Q: The target is a DUF1310 family protein from Streptococcus suis, possibly just one domain of it, and the binder is an 89-residue minibinder.

Target: MKTWQKWLAGTLASITILIGLGVMYHMNKEQELREEMIKIVESDEAKKLFEEELKYLDPKALTEDGLIKTYEVDYDSLEKNPMNGFSVHLIINADKDTYLRVHLGRYSTDGGFEISGVDESDRFSELIN

Starting design: MSEEEREVAEFERNEEAFVRALRRQKARAEAAGLDPNRVYVVTLENLGRRIRLYFWYNEREGEFDFVFEGVDNRPLFRRITRVVRRVLR

Structure prediction before any mutation:
Amino acid sequence: MKTWQKWLAGTLASITILIGLGVMYHMNKEQELREEMIKIVESDEAKKLFEEELKYLDPKALTEDGLIKTYEVDYDSLEKNPMNGFSVHLIINADKDTYLRVHLGRYSTDGGFEISGVDESDRFSELIN
Amino acid sequence: MSEEEREVAEFERNEEAFVRALRRQKARAEAAGLDPNRVYVVTLENLGRRIRLYFWYNEREGEFDFVFEGVDNRPLFRRITRVVRRVLR
Repeated sequence: MKTWQKWLAGTLASITILIGLGVMYHMNKEQELREEMIKIVESDEAKKLFEEELKYLDPKALTEDGLIKTYEVDYDSLEKNPMNGFSVHLIINADKDTYLRVHLGRYSTDGGFEISGVDESDRFSELIN
Repeated sequence: MSEEEREVAEFERNEEAFVRALRRQKARAEAAGLDPNRVYVVTLENLGRRIRLYFWYNEREGEFDFVFEGVDNRPLFRRITRVVRRVLR
């Protein structure tokens, strides 16, 4: 094998390894962030915040008489936001098109979470309004 | 009238100015090509309290996303949210 071919092969292998390490680091970072978001949305603190928000919008929420009867977390919707928080969809009444997008952030001095933003899908707005 | 009701009434008096500022910032976002890495801010003074709206284009959702800072009043939060949602949609 000629010397220039050995140099070329070594350079390409090194670049490939660096790209692979970069991709692996990024994938691990995203998984860690996702696991953290899941832990937060499954917490009692988050459940209380979600229920309070839904009951503010529909006072009979999560009862037979409510417009909002059930909710579930859409784990595929978890997304970091640029304000050091994240968003998640709450799927309403088992209808994927009826959802509330909720932003959670840590803004209190106690380190507690709060809802810092709420956006309604069109179907959600039609249900409530 | 409660303090919460006073804050909502004050916002209602200034709603048109807030909407104009928000439309201006939305136009800037559109002129910049809806860059998802740009965060835009609209500041509102409401009875001496500073409220900051942050918004950005969410490529994943295909629409603007937004959060507030400085709003403790739930009726006011809901009122501003409805206005922002209408303008940014």

How does this design sit on the target?

A: Every structure and outcome here comes from computer prediction, with no binding measured. The binder's third strand runs along a target strand, with a backbone hydrogen bond between binder F68 and target S116. Binder E61, E63 and D65 form salt bridges with target R101, while V39, Y54, W56 and V67 cover the area around target P82, M83 and H103. The binder's second helix and tail stretch from target E53 and Y56 to the acidic D119, E120 and D122.

Q: Each design changes the incumbent, the best binder so far. Is R60V + E61D + P75R + R89V likely to be harmful to binding?

A: Yes, likely very harmful. In the incumbent, loop residue R60 hydrogen-bonds to the backbone of target D76 and L78, E61 engages target H89 and R101, and the terminal R89 pairs with target D122. P75, in the second helix, only grazes target Y56. Valine cannot replace arginine's polar contacts, and aspartate has less reach than glutamate. The variant has no reliable placement, and no single change can be blamed.

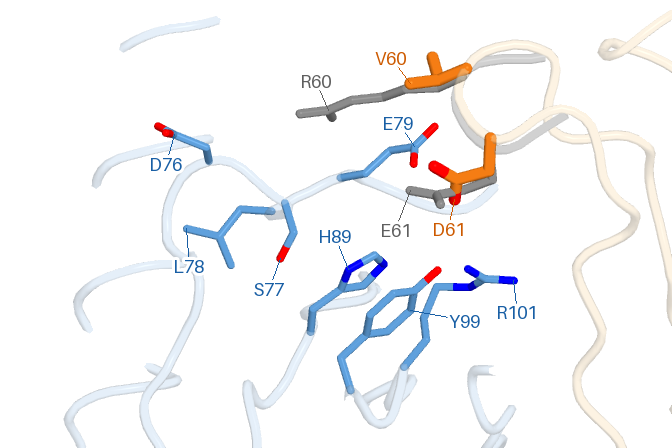
R60V and E61D laid onto the incumbent's pose near target D76, L78, E79, H89 and R101, with old side chains gray, new ones orange and target residues blue. Dashes in these pictures mark polar contacts in a single prediction; the text goes by what most predictions agree on, which may be fewer bonds.

Q: How would you tag the P75T variant: better, worse or tie?

A: Worse, by prediction. Binder P75 has only a glancing contact with target Y56, yet with threonine the complex becomes uncertain. The contacts do not explain this, though proline may help shape this part of the helix.

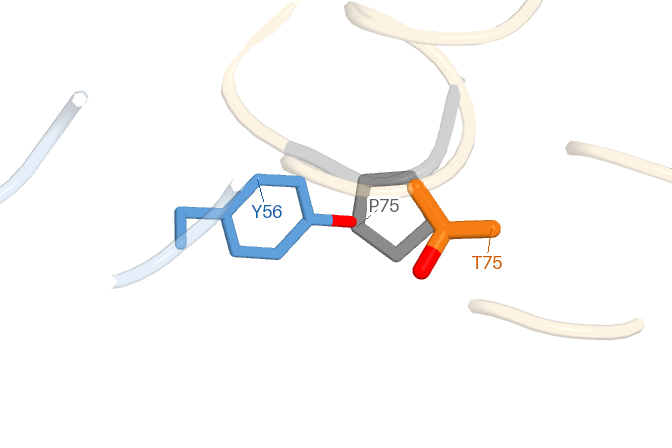
P75T laid onto the incumbent's pose beside target Y56.

Q: Does R60Y + E61Q weaken binding?

A: Yes, it is predicted to. Tyrosine takes away the positive charge lying against target E79 and is a poor mimic of arginine's backbone hydrogen bonds. Glutamine avoids E61's like-charge approach to E79 but cannot form its salt bridge with target R101. No dependable pose emerges, and either change could be responsible.

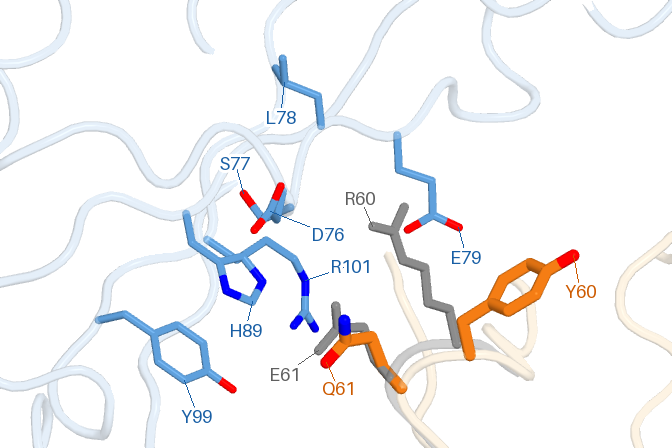
R60Y and E61Q laid onto the incumbent's pose near target D76, L78, E79, H89 and R101.

Q: Would you expect E61D + R89Q to destabilise the complex?

A: Yes, it is likely destabilised by a wide margin. Aspartate keeps the charge at binder position 61 but might not reach both target H89 and R101. Glutamine at 89 lacks the charge that pairs with target D122. These remain inferences, since the variant cannot be placed with confidence.

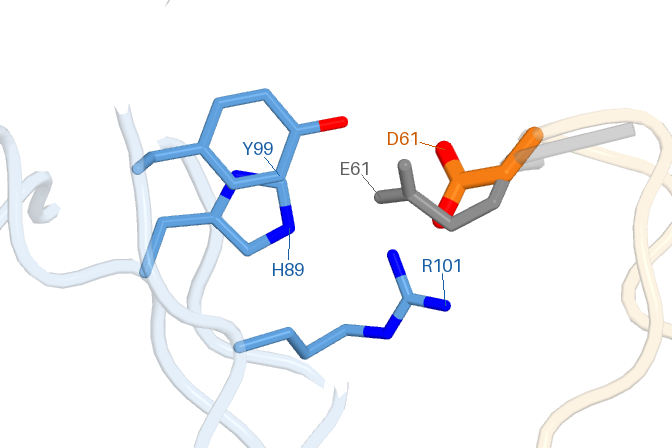
E61D laid onto the incumbent's pose near target H89, Y99 and R101.

Q: Would R89T make a stronger or a weaker candidate for binding?

A: Much weaker, it seems. This isolates the binder's last residue, whose arginine forms a salt bridge with target D122. Threonine is short and neutral, and the pose becomes unreliable. That suggests a long, positive side chain matters beside this acidic stretch.

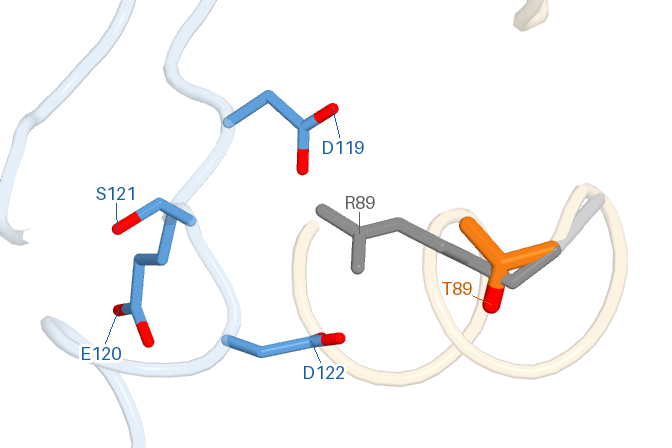
R89T laid onto the incumbent's pose near target D119, E120 and D122.

Q: Does R74L + R85N weaken or strengthen the association?

A: It weakens it in the prediction. Both arginines belong to the binder's second helix. R74 pairs with target E53 and rests against Y56, while R85 pairs with target D119 and D122 and hydrogen-bonds to S125 and the E120 backbone. Neither replacement can form a salt bridge. The placement is uncertain, and the two effects cannot be separated.

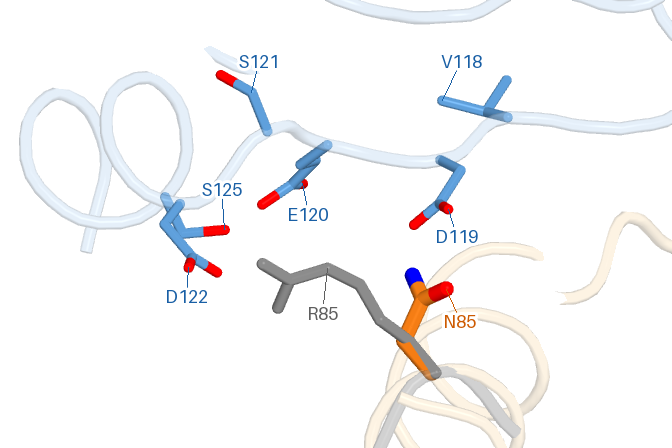
R85N laid onto the incumbent's pose near target D119, E120, D122 and S125.

Q: Is R89N likely to be harmful to binding?

A: Yes, likely very harmful. Asparagine can make hydrogen bonds, but it has neither the reach nor the charge for arginine's salt bridge to target D122. As with threonine, no trustworthy pose results, so polarity alone appears insufficient.

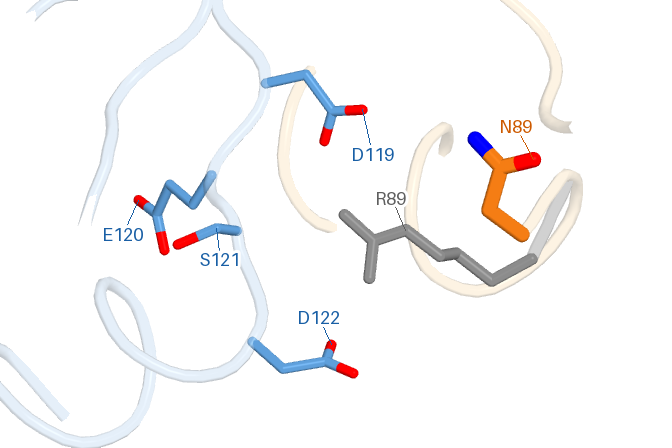
R89N laid onto the incumbent's pose near target D119, E120 and D122.

Q: Is the R38K variant better, worse or a tie?

A: Far worse, as computed. Binder R38 lies in a loop with no persistent target contact, and lysine preserves its charge, yet the complex loses its definition. The contacts offer no explanation.

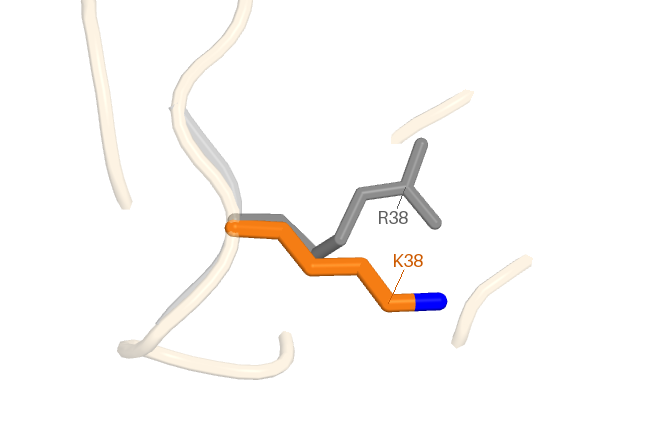
R38K laid onto the incumbent's pose, with no target residue close enough to draw.

Q: Does F64L + F66Y weaken binding?

A: No, it is predicted to strengthen it greatly, and this becomes the incumbent. Both changes are in the binder's third strand. F66 only skims target H103, G117 and V118, whereas Y66 hydrogen-bonds to the V118 backbone and lies against D119. L64 gives up a faint contact with target R101.

Elsewhere, binder R74 leaves target Y56 for the I115 backbone, R78 gains a salt bridge with target E53, and R85 loses its hydrogen bond to the E120 backbone. Tyrosine's hydroxyl suits an available backbone group and plausibly helps, but the gain belongs to the pair.

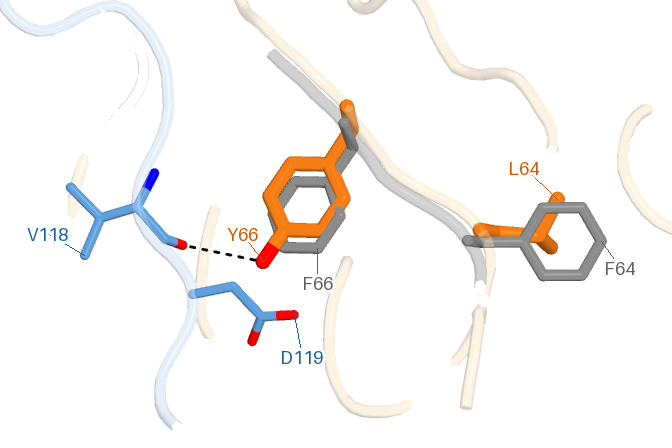
F66Y and F64L, with target V118 and D119.

Q: Would you expect N58W + R60G + R74A + T81P to destabilise the complex?

A: Yes, it is likely severely destabilised. Binder N58, in the second strand, hydrogen-bonds to target E79, and R60 now engages both E79 and the L78 backbone. Tryptophan adds bulk there, while glycine removes a side chain entirely. Alanine cannot reach the target I115 backbone as R74 does, and proline at 81, near target V118, could kink the helix. With no reliable pose, the cause stays open.

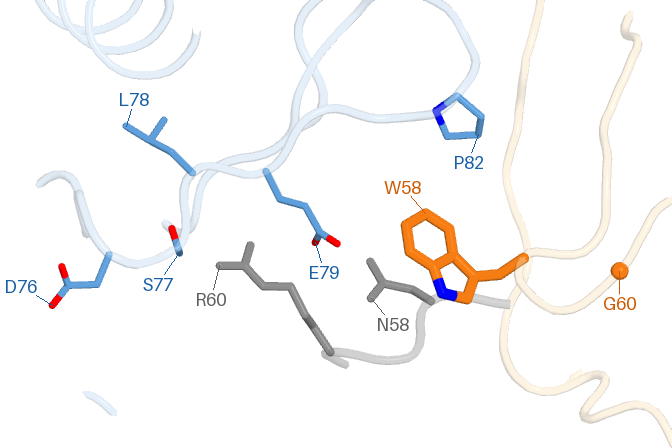
R60G and N58W laid onto the incumbent's pose near target D76, L78, E79 and P82.

Q: Would F68Y + R85Y make a stronger or a weaker candidate?

A: Much weaker, it seems. Binder Y68 keeps the backbone hydrogen bond to target S116. Y85, however, merely brushes target D122, where R85 has salt bridges to D119 and E120. Binder Y66 and R74 also lose their hydrogen bonds to the target backbone, and like charges draw close: binder D65 to target D119, and binder R89 to target R101. Losing a positive charge at the acidic patch is the likelier cause, though it is not isolated.

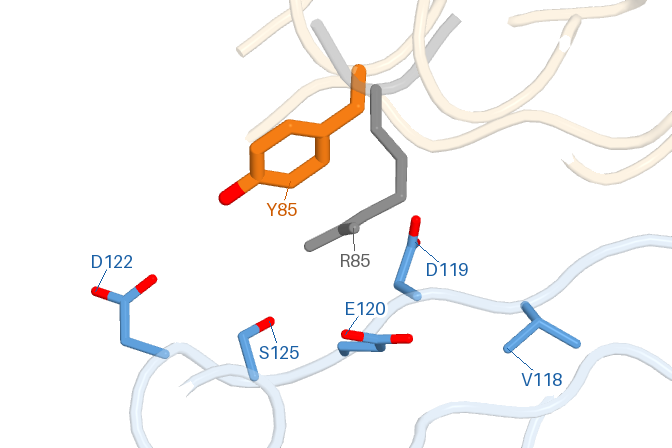
R85Y, with target D119, E120, D122 and S125.

Q: Does L34G weaken or strengthen the association?

A: It strengthens it in the prediction, and the change is carried forward. Neither leucine nor glycine at this binder loop position has a lasting target contact, so the interface does not explain the gain. Glycine may let the loop turn more easily.

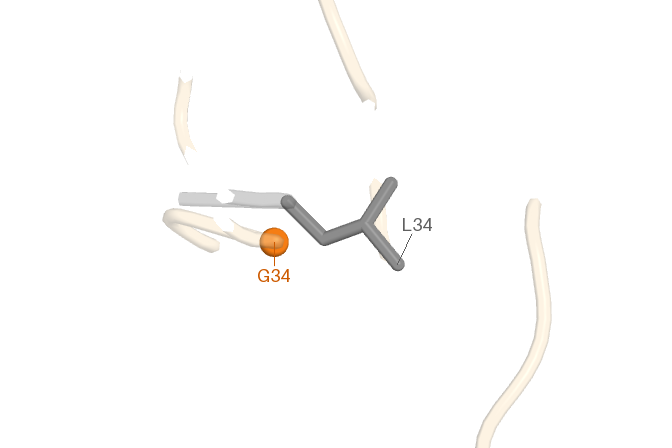
L34G, with no target residue close enough to draw.

Q: Is N58Q + Y66F likely to be harmful to binding?

A: Yes, likely very harmful. Glutamine lengthens the binder side chain that hydrogen-bonds to target E79, and phenylalanine removes the hydroxyl that meets the target V118 backbone. The pose becomes uncertain. This fits a useful role for Y66, but N58Q could equally be the cause.

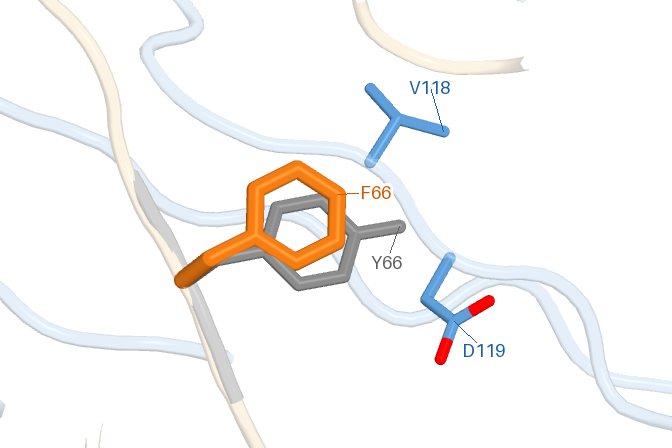
Y66F laid onto the incumbent's pose near target V118 and D119.

Q: How would you tag Y66W + R74A: better, worse or tie?

A: A predicted tie, so the incumbent stays. Binder W66 still lies against target D119 but loses the hydrogen bond to V118, and A74 loses the one to target I115. Binder R85 gains a salt bridge with target D122 and a hydrogen bond to the E120 backbone, perhaps compensating, although binder R89 approaches the like-charged target R101. Neither lost hydrogen bond appears indispensable.

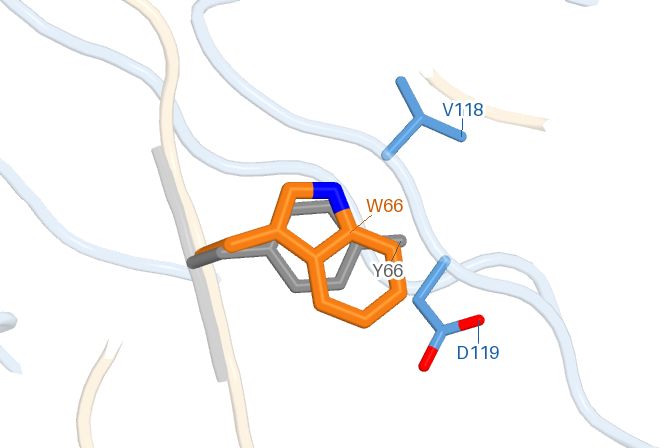
Y66W, with target V118 and D119.

Q: Does F77A + R89H weaken binding?

A: Yes, it is predicted to weaken it sharply. F77, in the binder's second helix, covers the target strand from I115 to V118, where the small S116 and G117 leave room for a ring. Alanine loses that contact. Binder H89 trades the salt bridge with target D122 for a hydrogen bond to D119, and R74 lets go of target I115. Both changes plausibly contribute.

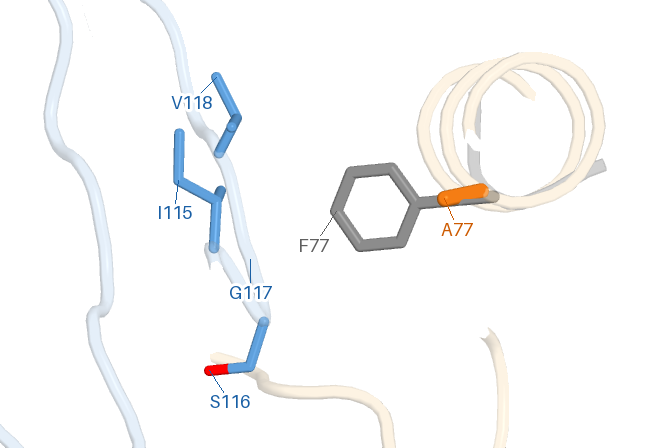
F77A, with target I115, S116, G117 and V118.

Q: Would you expect R28A + E45Q + P75M + R78Y to destabilise the complex?

A: No, it is likely stabilised, and this becomes the incumbent. Binder R78 pairs with target E53 and touches Y56. Y78 hydrogen-bonds to E53 instead and nestles against E53, Y56, L57 and V118, so its ring and hydroxyl suit a partly hydrophobic pocket with an acidic rim.

Binder R74 moves from target I115 to pair with E53 and rest against Y56, and R85 regains the E120 backbone. M75 lightly touches target Y56, while positions 28, in the first helix, and 45, in the first strand, make no regular contact. Y78 is the most visible explanation, but it is not isolated.

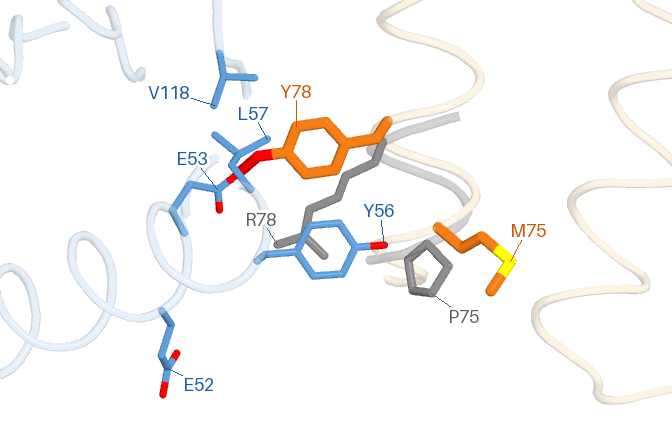
R78Y and P75M, with target E53, Y56, L57 and V118.

Q: Would F68R make a stronger or a weaker candidate?

A: Weaker, it seems. Binder R68 keeps the backbone hydrogen bond to target S116, and R74 even gains one to the target E52 backbone. The contacts do not account for the decline. Phenylalanine may support the binder's own fold better.

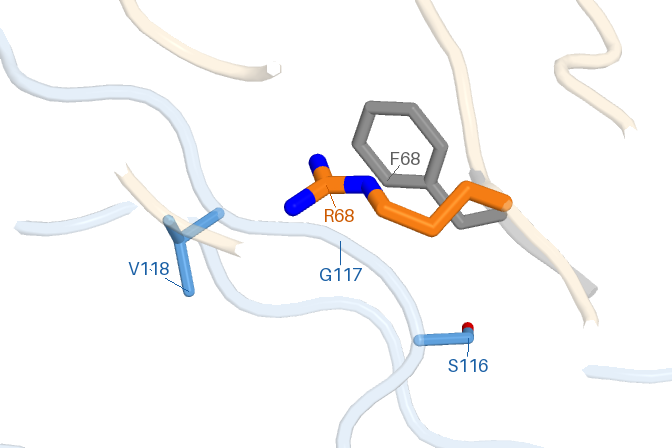
F68R, with target S116, G117 and V118.

Q: Does E5R + E61D + M75D + Y78R weaken or strengthen the association?

A: It weakens it in the prediction. Binder R78 restores a salt bridge with target E53 and still touches Y56, but gives up L57 and V118. D75 loses the light contact with Y56. D61 keeps the salt bridge with target R101 but no longer hydrogen-bonds to H89. Nearby, binder E63 loses its salt bridge with R101, and R60 loses contacts with target L78 and E79. Position 5, in the first helix, stays off the interface. The losses are too scattered to pin on one change.

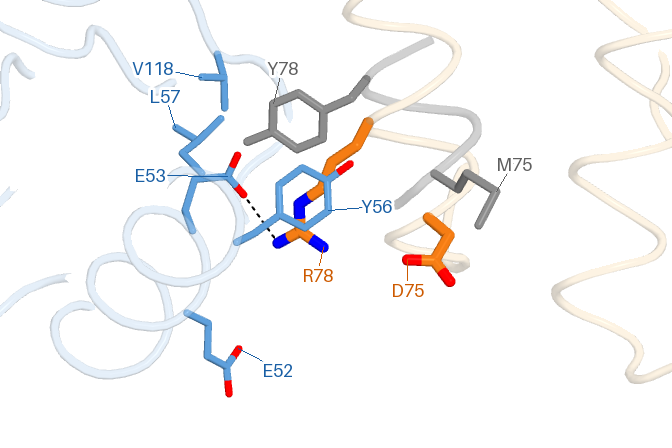
Y78R and M75D, with target E53, Y56, L57 and V118.

Q: Which design is best overall?

A: The one carrying R28A + L34G + E45Q + F64L + F66Y + P75M + R78Y. It is predicted to bind far better than the start, with a confidently modelled interface.

Final design: MSEEEREVAEFERNEEAFVRALRRQKAAAEAAGGDPNRVYVVTLQNLGRRIRLYFWYNEREGELDYVFEGVDNRMLFYRITRVVRRVLR

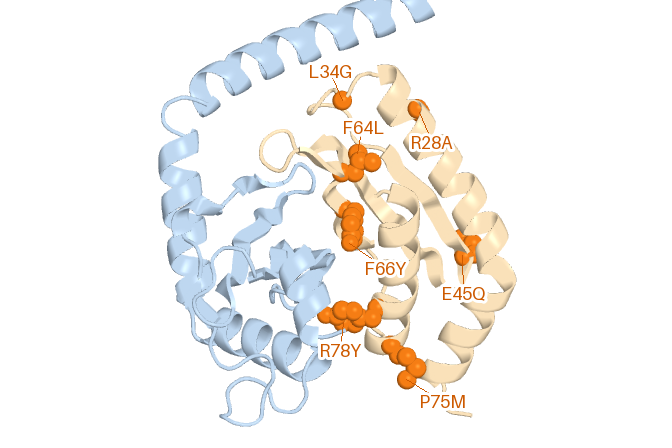
The whole final complex, with the target pale blue, the binder pale orange and side chains that differ from the start as orange spheres.

Q: What does this target want from a binder?

A: The predictions favor arginines at binder positions 85 and 89, facing target D119, E120 and D122, with the clearest evidence for 89. They favor aromatic rings along the target's I115 to D119 strand and beside Y56 and L57: F77, Y78 and tyrosine or possibly tryptophan at 66, though those are only judged alongside other changes. Position 68 supplies the backbone pairing with target S116 and does better with phenylalanine than arginine.

The best design also keeps acidic E61, E63 and D65 around target R101, and polar N58 and R60 at target E79. Its hydrophobic V39, Y54, W56 and V67, around target P82 and M83, are never varied.

The predictions argue against short neutral residues at 89, stripping the ring from 77, and disturbing positions 58 to 61, where every design that does so fares worse. Residues away from the interface also need care, since even the conservative R38K is predicted to be costly.